# Fitting a Small Helical Binder to a Sel1 Repeat Protein, One Variant at a Time

The target is a Sel1 repeat family protein from Pseudomonadota. The binder is a 71-residue minibinder built mostly from helices. Every structure and every outcome described here is computed; nothing has been measured in a lab, so whether any of these designs really binds is unknown.

Target: MKRVLPALAGLLLAGGAAAAADEGDLSYRSHIDSPRRFKCLYGYAADKTGDHAAAIRIFEDCIARWNDVYSMIWLAQILETGIGTPRDPVRAARLMERGAQVENDAHASLARYHWGVVLAQGRGVPADLPRARYWLRRAAAEGVADAAEFLQTIDTNEANP

Starting binder: MSEAERRSEHARRIAEALLDNAEHNGMVPYLAQQPEEADQFEEFVDKLAGYPAVPESVVRKIREHIEEARA

Co-folded model of the target and the binder:
């Protein structure tokens, strides 16, 4: 004969619950299709913690949704290094060119610097020093100190070929 | 390592990567142009702060950069 277990006061010991973080909120993959633009910063975290595939997909969605220049710069660097994806300097150059032409983005001046360097070095595009100088001068005028410094290397090399 | 511990360690790595992003010039100008996203990002950072492995000092530094973006 089996006894029905006695009614126990199943004591709910209400402890202070630790702040519960949604497990889905930590997933990089759950952010790929998010309509929230801060996910583009999360794409950086994905890349730096080793989930390069998720990082690429997040940056691609950010670029598609918002023409996000921050994401263009980071995706271009992934494509140039080929970590987590085959190296693709042509696509990287196109992203830097696209970012350089955006007017109302806080990272556009940095993209102009990167595009100028790409043009100067012929990375993924034919080298074009006159166009490189145009973009580097613009970035320097907008406060990108590295652009001013790079312009001096171009001027020195042209004087002493 | 338990699942809770793995999630907490993952949250720590995320927080450290986000602080690295903030210190390398990416975050402050990004959030300054987008105040609604700064609020949503702070909400996410508050969630990270709830994980035991996430150092209070890392969270505090990220919050300082968020406030810099709002200034």
């Amino acid at each position: 004969m089996k006894r029905v277990l006695p009614a126990l006061a199943g004591l709910l010991l209400a402890g202070g619950a630790a702040a519960a973080a949604d497990e889905g909120d930590l997933s990089y993959r759950s952010h790929i299709d998010s309509p929230r633009r801060f996910k583009c910063l999360y794409g950086y975290a994905a890349d730096k913690t080793g989930d390069h595939a998720a990082a690429i997909r997040i940056f691609e969605d950010c670029i598609a949704r918002w023409n996000d220049v921050y994401s263009m710069i980071w995706l271009a660097q992934i494509l140039e290094t080929g970590i987590g994806t085959p190296r693709d300097p042509v696509r990287a150059a196109r992203l830097m060119e696209r970012g350089a032409q955006v007017e109302n983005d806080a990272h556009a001046s940095l993209a102009r610097y990167h595009w100028g360097v790409v043009l100067a070095q012929g990375r993924g595009v034919p080298a074009d020093l006159p166009r490189a100088r145009y973009w580097l001068r613009r970035a320097a005028a907008e406060g990108v100190a590295d652009a001013a410094e790079f312009l001096q290397t171009i001027d020195t090399n042209e004087a002493n070929p | 390592m338990s699942e809770a511990e793995r999630r907490s360690e993952h949250a720590r790595r995320i927080a450290e990567a986000l602080l690295d992003n903030a210190e390398h010039n990416g975050m402050v100008p990004y959030l300054a142009q987008q105040p609604e996203e700064a609020d949503q990002f702070e909400e996410f950072v508050d969630k990270l702060a709830g994980y035991p492995a996430v150092p209070e000092s890392v969270v505090r530094k990220i919050r300082e950069h968020i406030e810099e973006a709002r200034a």

## The site

The target offers a mixed surface. Its greasy and aromatic part includes L26, Y28, F38, L41, Y42, Y44, A45, Y70 and W74. Around these sit charged residues: R36 and R37 on one side, D25, D68 and D105 elsewhere.

The starting binder meets this surface mainly with three helices. Helix 1 lays H10, I14, A17, L18 and N21 along L26, Y28, Y42, Y44 and A45. Helix 2 brings Y30, L31 and Q33 to L41, D68, Y70, A106 and H107. Helix 3 places E37, Q40, F41, F44 and K47 near R36, R37, F38 and D25. Y51, in a loop, covers L26.

Each variant below is compared with the reference, meaning the best design so far. The starting binder is the first reference.

## L18Y/N21V/E37L

This variant changes two positions on helix 1 and one on helix 3. Relative to the reference, L18Y/N21V/E37L is predicted to disfavor complex formation with the target.

In the reference, L18 touches the target's A45, N21 hydrogen-bonds to Y70 beside Y44, and E37 sits by R36 and R37 with hydrogen bonds to the backbone of R37 and F38. Y18 reaches further, to L41 and Y42 as well as A45. V21 keeps Y44 but loses the hydrogen bond to Y70, and L37 keeps R37 and F38 without E37's hydrogen bonds. Lost polar contacts may outweigh the added ring, but the three mutations can't be separated. The reference stays.

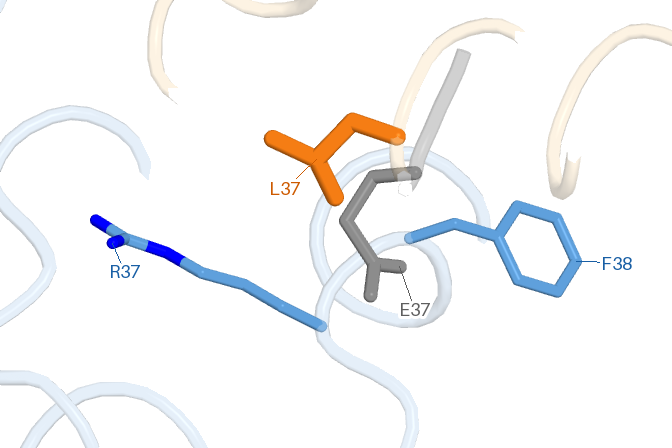
E37L on the binder near the target's R37 and F38, with the old side chain in gray, the new one in orange and target residues in blue. The close-ups each come from a single predicted structure, whose polar contacts are dashed; the text counts only contacts that most of the models share.

## H24N

H24 is on helix 1, near its end. Should H24N be made, recognition of the target is predicted to continue unaltered.

Neither H24 nor N24 has a steady contact with the target. The neighboring N25 gains contacts with Y44 and W74 in the model, yet the prediction doesn't move. A residue that faces away from the target has little to lose or gain directly, which probably explains the result. The reference stays.

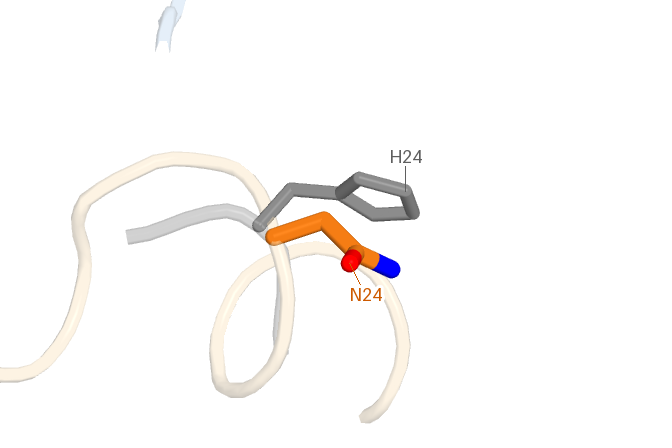
H24N on the binder, with no target residue close enough to be drawn.

## F44M

F44 sits on helix 3, over the greasy patch. For the F44M variant, the interface with the target is predicted to bind better.

F44 touches the target's D25, L26, F38 and Y42. M44 keeps only F38 and Y42, while binder residue N25 gains a hydrogen bond to Y44 and a contact with W74. Methionine is still greasy but more flexible than phenylalanine, so it may settle more easily against the two aromatic residues. The shorter contact list alone wouldn't have suggested a gain. F44M is carried forward in the new reference.

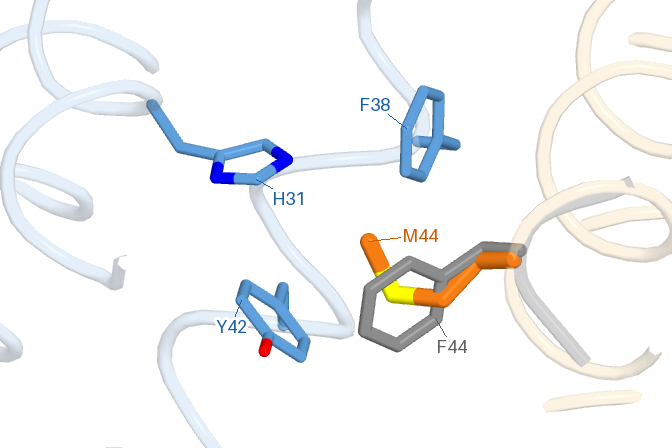
F44M on the binder beside the target's H31, F38 and Y42.

## A11L/I14R/K47Y

Two of these mutations are on helix 1 and one is on helix 3. Here's the takeaway for A11L/I14R/K47Y: binding is predicted to deteriorate.

A11 grazes L26, and L11 has no steady contact at all. I14 nestles among L26, Y28 and Y42; R14 instead hydrogen-bonds to Y28, Y42 and the backbone of L26. K47, next to the oppositely charged D25, becomes Y47, which touches L26 instead. New hydrogen bonds evidently don't rescue the variant. One plausible cost is the loss of lysine's charge beside D25, though the mutations came together. The reference stays.

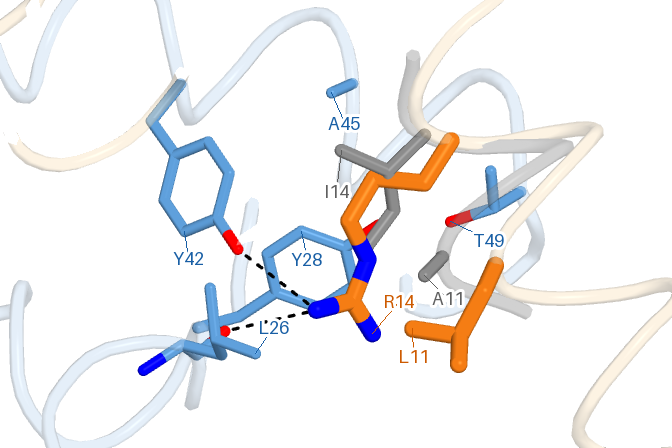
A11L/I14R on the binder near the target's L26, Y28, Y42, A45 and T49.

## Y30N

Y30 is on helix 2, in the middle of a cluster of contacts. Relative to the reference, Y30N is predicted to disfavor complex formation with the target, and by a large margin.

Y30 lies against L41, D68, Y70 and H107, and hydrogen-bonds to D68 and the backbone of R37. N30 touches only A106, and the binder shifts in its predicted position. Asparagine is polar but small and has no ring, so it likely can't fill the space or reach the partners that tyrosine does. The reference stays.

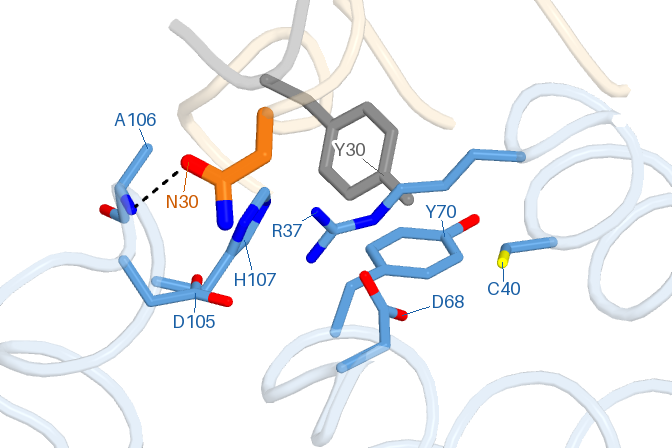
Y30N on the binder near the target's R37, C40, D68, Y70, D105, A106 and H107.

## Q34N/Q40E/E67R

These mutations fall in a loop, on helix 3 and on helix 4. Should Q34N/Q40E/E67R be made, recognition of the target is predicted to continue unaltered.

Q34 rests on the target's R37, and N34 hydrogen-bonds to it. Q40 touches R36 and F38; E40 keeps both and adds a salt bridge with R36. Position 67 has no steady target contact before or after. Elsewhere, Y30 loses its hydrogen bond to the backbone of R37 and F41 loses L41, so gains and losses may offset each other. The reference stays.

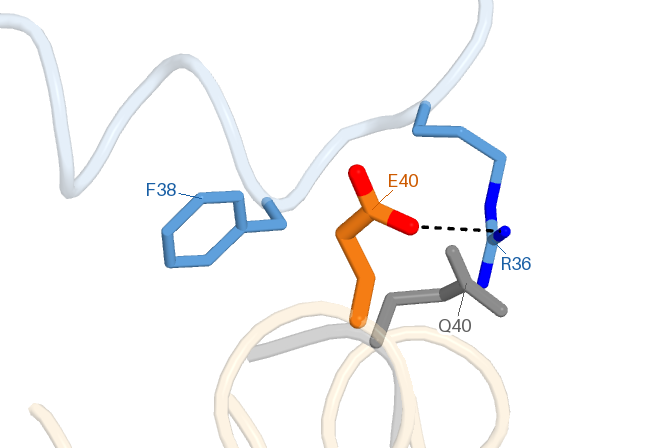
Q40E on the binder near the target's R36 and F38.

## Q40E

Here the helix 3 mutation is made alone. For the Q40E variant, the interface with the target is predicted to bind no differently.

Again Q40's contacts with R36 and F38 survive, and E40 adds a salt bridge with R36. The opposite charges suit each other, but the added attraction may be largely offset by the cost of stripping water from both groups. The reference stays.

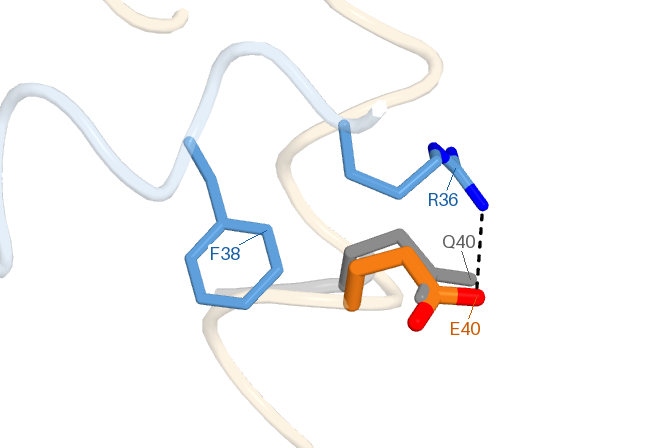
Q40E, made alone on the binder, near the target's R36 and F38.

## R13V

R13 is on helix 1, at the edge of the site. Here's the takeaway for R13V: binding is predicted to deteriorate sharply.

The contacts don't explain this. R13 only grazes the target's T49, whereas V13 sits more firmly against it. On contacts alone, the variant should look no worse. The reference stays.

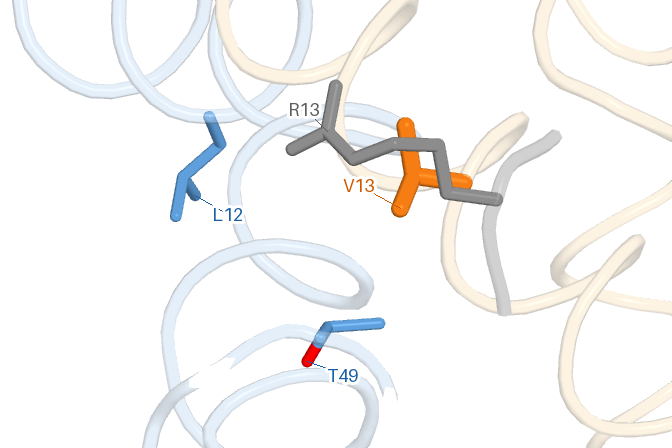
R13V on the binder near the target's L12 and T49.

## Y51T

Y51 lies in a loop after helix 3. Relative to the reference, Y51T is predicted to disfavor complex formation with the target.

Y51 covers L26, while T51 has no steady contact. Binder residue L48 moves onto L26, but I14 loses its contact there. Threonine is much smaller and lacks the ring, so it probably leaves L26 less well covered. The reference stays.

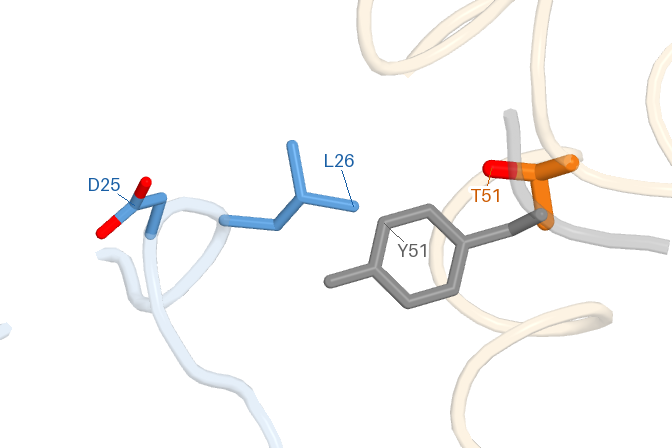
Y51T on the binder near the target's D25 and L26.

## Q33E

Q33 is on helix 2, facing a target loop. Should Q33E be made, recognition of the target is predicted to continue unaltered.

Q33 hydrogen-bonds to the backbone of N104 and A106 and touches D105 and A106. E33 keeps the A106 contacts but loses the bond to N104's backbone, and its negative charge sits close to that of D105. That repulsion would be expected to hurt, but the surviving A106 contacts may be enough to hold the position. The reference stays.

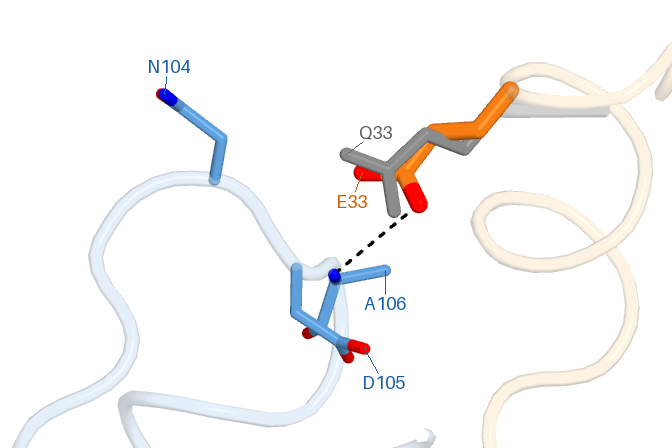
Q33E on the binder near the target's N104, D105 and A106.

## H10F/N21D/E37V

Two mutations are on helix 1 and one is on helix 3. For the H10F/N21D/E37V variant, the interface with the target is predicted to bind better.

H10 contacts A21 and Y28; F10 lies against L26 and Y28. D21 retains everything N21 had, including the hydrogen bond to Y70. E37 gives up its salt bridge with R36 and its backbone hydrogen bonds, and V37 rests on R37 and F38. The aromatic F10 plausibly suits its greasy neighbors, but no single mutation can claim the gain. All three join F44M in the new reference.

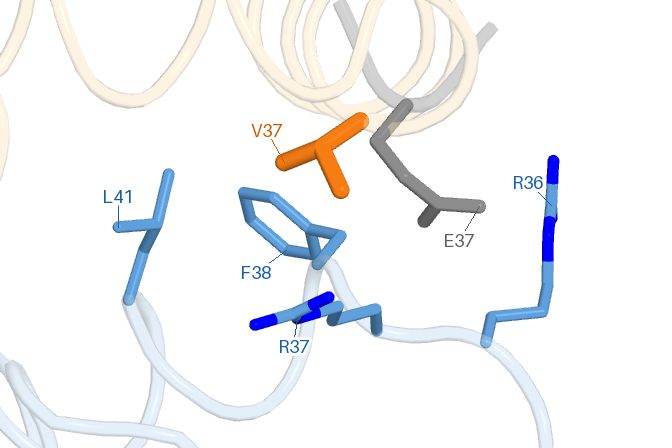
E37V on the binder near the target's R36, R37, F38 and L41.

## R7A/M27S/Q40E

These mutations touch helices 1, 2 and 3. Here's the takeaway for R7A/M27S/Q40E: binding is predicted to hold steady.

R7 hydrogen-bonds to the backbone of D22 and touches L26; A7 only brushes L26. M27 covers L41 and Y70, while S27 hardly meets L41. E40 again adds a salt bridge with R36. Binder residues K47 and L48 both gain contact with L26, which may make up for some of what the smaller side chains lose. The reference stays.

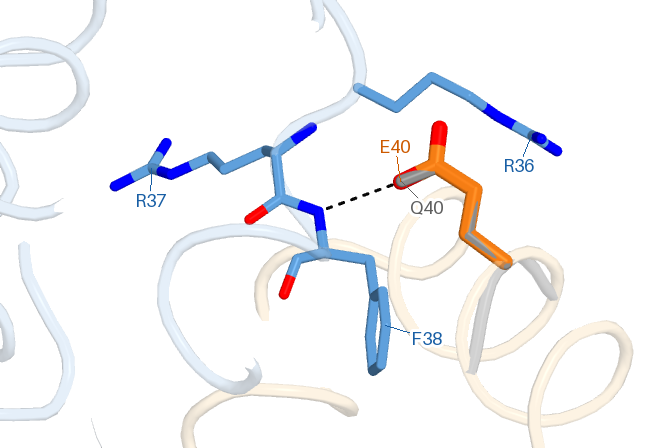
Q40E on the binder near the target's R36, R37 and F38.

## I14Q

I14 is on helix 1, among L26, Y28 and Y42. Relative to the reference, I14Q is predicted to leave complex formation with the target unaffected.

Q14 keeps all three neighbors and adds hydrogen bonds to Y42 and the backbone of L26. Glutamine is about as long as isoleucine but polar, so the new bonds may pay for the lost greasiness. The reference stays.

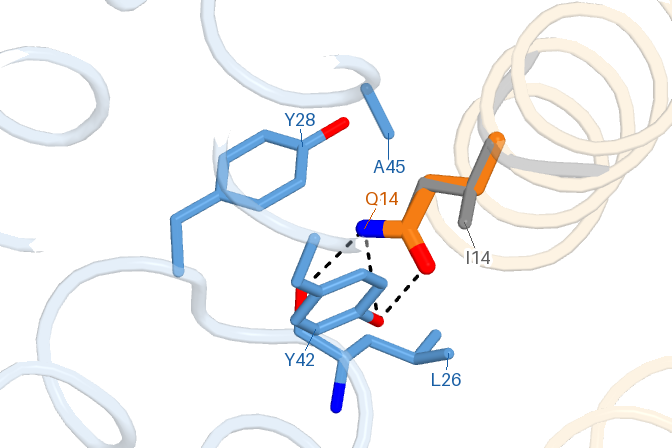
I14Q on the binder near the target's L26, Y28, Y42 and A45.

## Q40H

This is another change at position 40 on helix 3. Should Q40H be made, recognition of the target is predicted to continue unaltered.

Q40 now also hydrogen-bonds to the backbone of R37 and F38. H40 loses those bonds but still rests on R36 and F38. Keeping those two neighbors may be what matters most here. The reference stays.

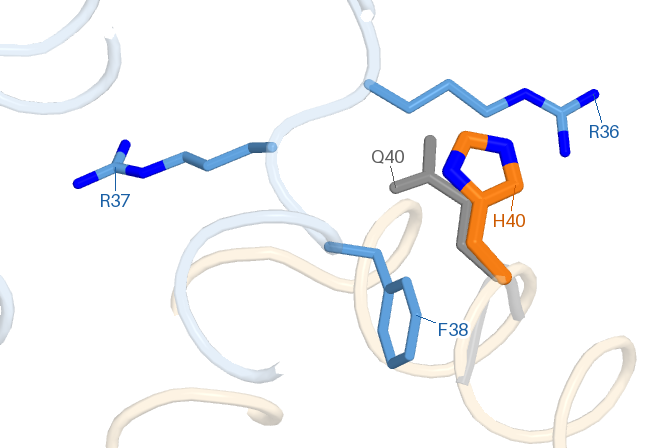
Q40H on the binder near the target's R36, R37 and F38.

## R13E/L18F/D20Q

All three mutations are on helix 1. For the R13E/L18F/D20Q variant, the interface with the target is predicted to bind no differently.

R13's contact and hydrogen bond at T49 shrink to a light touch from E13. D20's hydrogen bond to Y44 likewise fades with Q20. L18 touches L41 and A45, and F18 extends to F38 and Y42. The larger aromatic surface may compensate for the weaker polar contacts. The reference stays.

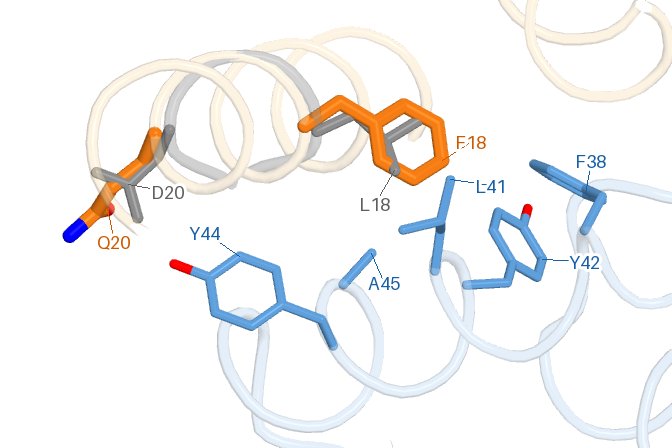
L18F/D20Q on the binder near the target's F38, L41, Y42, Y44 and A45.

## E43D

E43 is on helix 3, facing R36. Here's the takeaway for E43D: binding is predicted to hold steady.

Both side chains form a salt bridge with R36. Aspartate is shorter but carries the same negative charge, which probably accounts for the result. The reference stays.

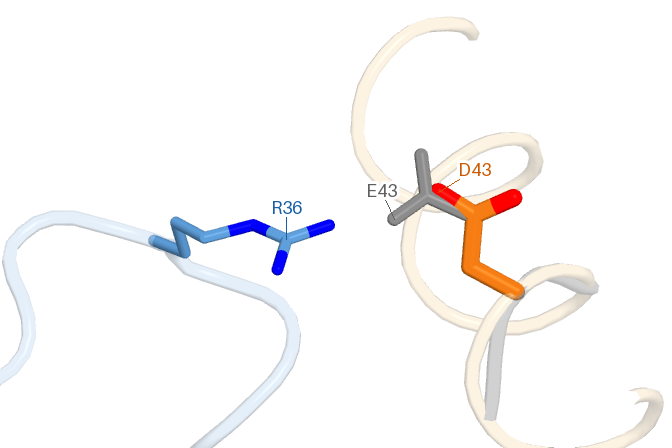
E43D on the binder near the target's R36.

## I14A/D21L/F41R

Two mutations are on helix 1 and one is on helix 3. Relative to the reference, I14A/D21L/F41R is predicted to disfavor complex formation with the target.

A14 only skims Y28, Y42 and A45, and no longer reaches L26. L21 touches L41 and Y44 but loses D21's contact and hydrogen bond with Y70. R41 keeps F38 but not L41. The variant thus gives up greasy cover and a polar bond together, a likely but unseparated cause. The reference stays.

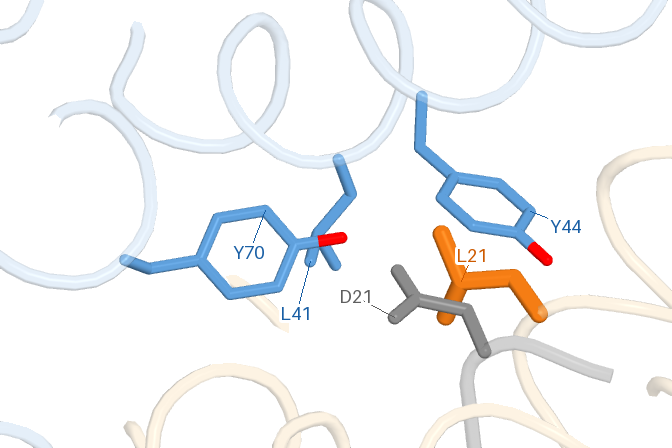
D21L on the binder near the target's L41, Y44 and Y70.

## Q33E, on the newer reference

The helix 2 mutation returns in a changed background. Should Q33E be made here, recognition of the target is again predicted to continue unaltered.

E33 loses the hydrogen bonds to N104 and sits close to the like-charged D105, but keeps its contact with A106 and the bond to that residue's backbone. As before, the A106 contacts may be enough. The reference stays.

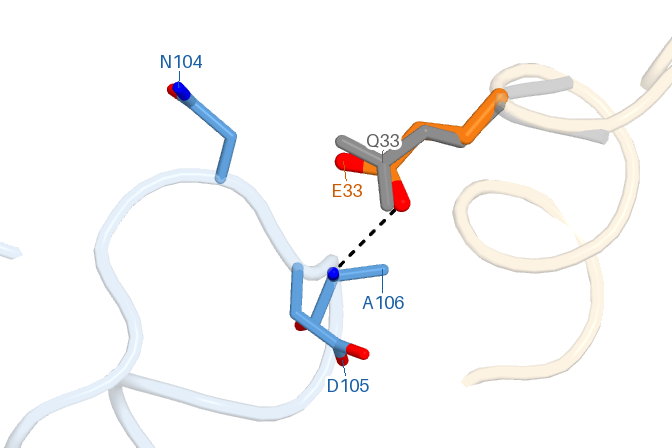
Q33E on the binder, in the newer background, near the target's N104, D105 and A106.

## The final design

The best design is the last reference: the starting binder with H10F, N21D, E37V and F44M. It is predicted to bind far better than the start.

Final binder: MSEAERRSEFARRIAEALLDDAEHNGMVPYLAQQPEVADQFEEMVDKLAGYPAVPESVVRKIREHIEEARA

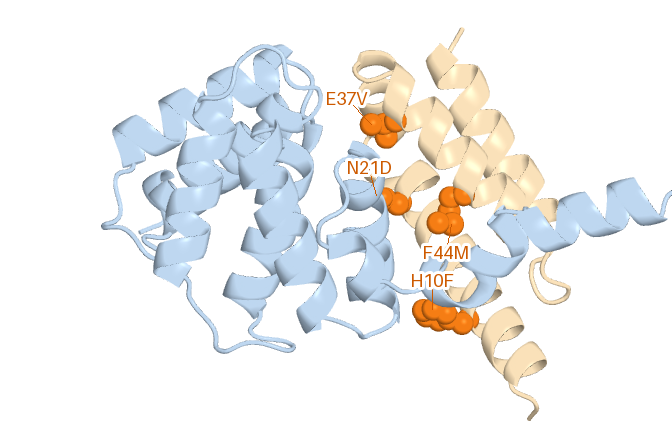
The whole final complex, with the target in pale blue, the binder in pale orange and the side chains that differ from the start as orange spheres.

## What this target wants from a binder

The clearest demand is at position 30. The predictions favor a tyrosine there, large enough to cover L41, Y70 and H107 and polar enough to bond to D68; a small asparagine is to be avoided. Position 51 also favors its aromatic tyrosine over L26.

Over F38 and Y42, position 44 favors flexible, greasy methionine over phenylalanine. Position 10 may favor an aromatic residue against L26 and Y28, and position 37 appears to accept valine, but both were tested only in company. The leucine at 37 appeared in a weaker variant, so greasiness there is no guarantee.

At position 21, a polar side chain that bonds to Y70 looks preferable: valine and leucine both appeared in weaker variants, though never alone. Position 14 accepts isoleucine or glutamine, while alanine and arginine came with losses in mixed variants. At position 13, valine is best avoided, for reasons the contacts don't show.

Elsewhere there is freedom. Position 40 tolerates glutamine, glutamate or histidine beside R36 and F38, position 33 tolerates glutamine or glutamate near A106, and position 43 needs only a negative charge facing R36, as far as glutamate and aspartate can show. The broader lesson is that an extra hydrogen bond or salt bridge often leaves the prediction unchanged, while losing a well-placed large side chain can cost a great deal.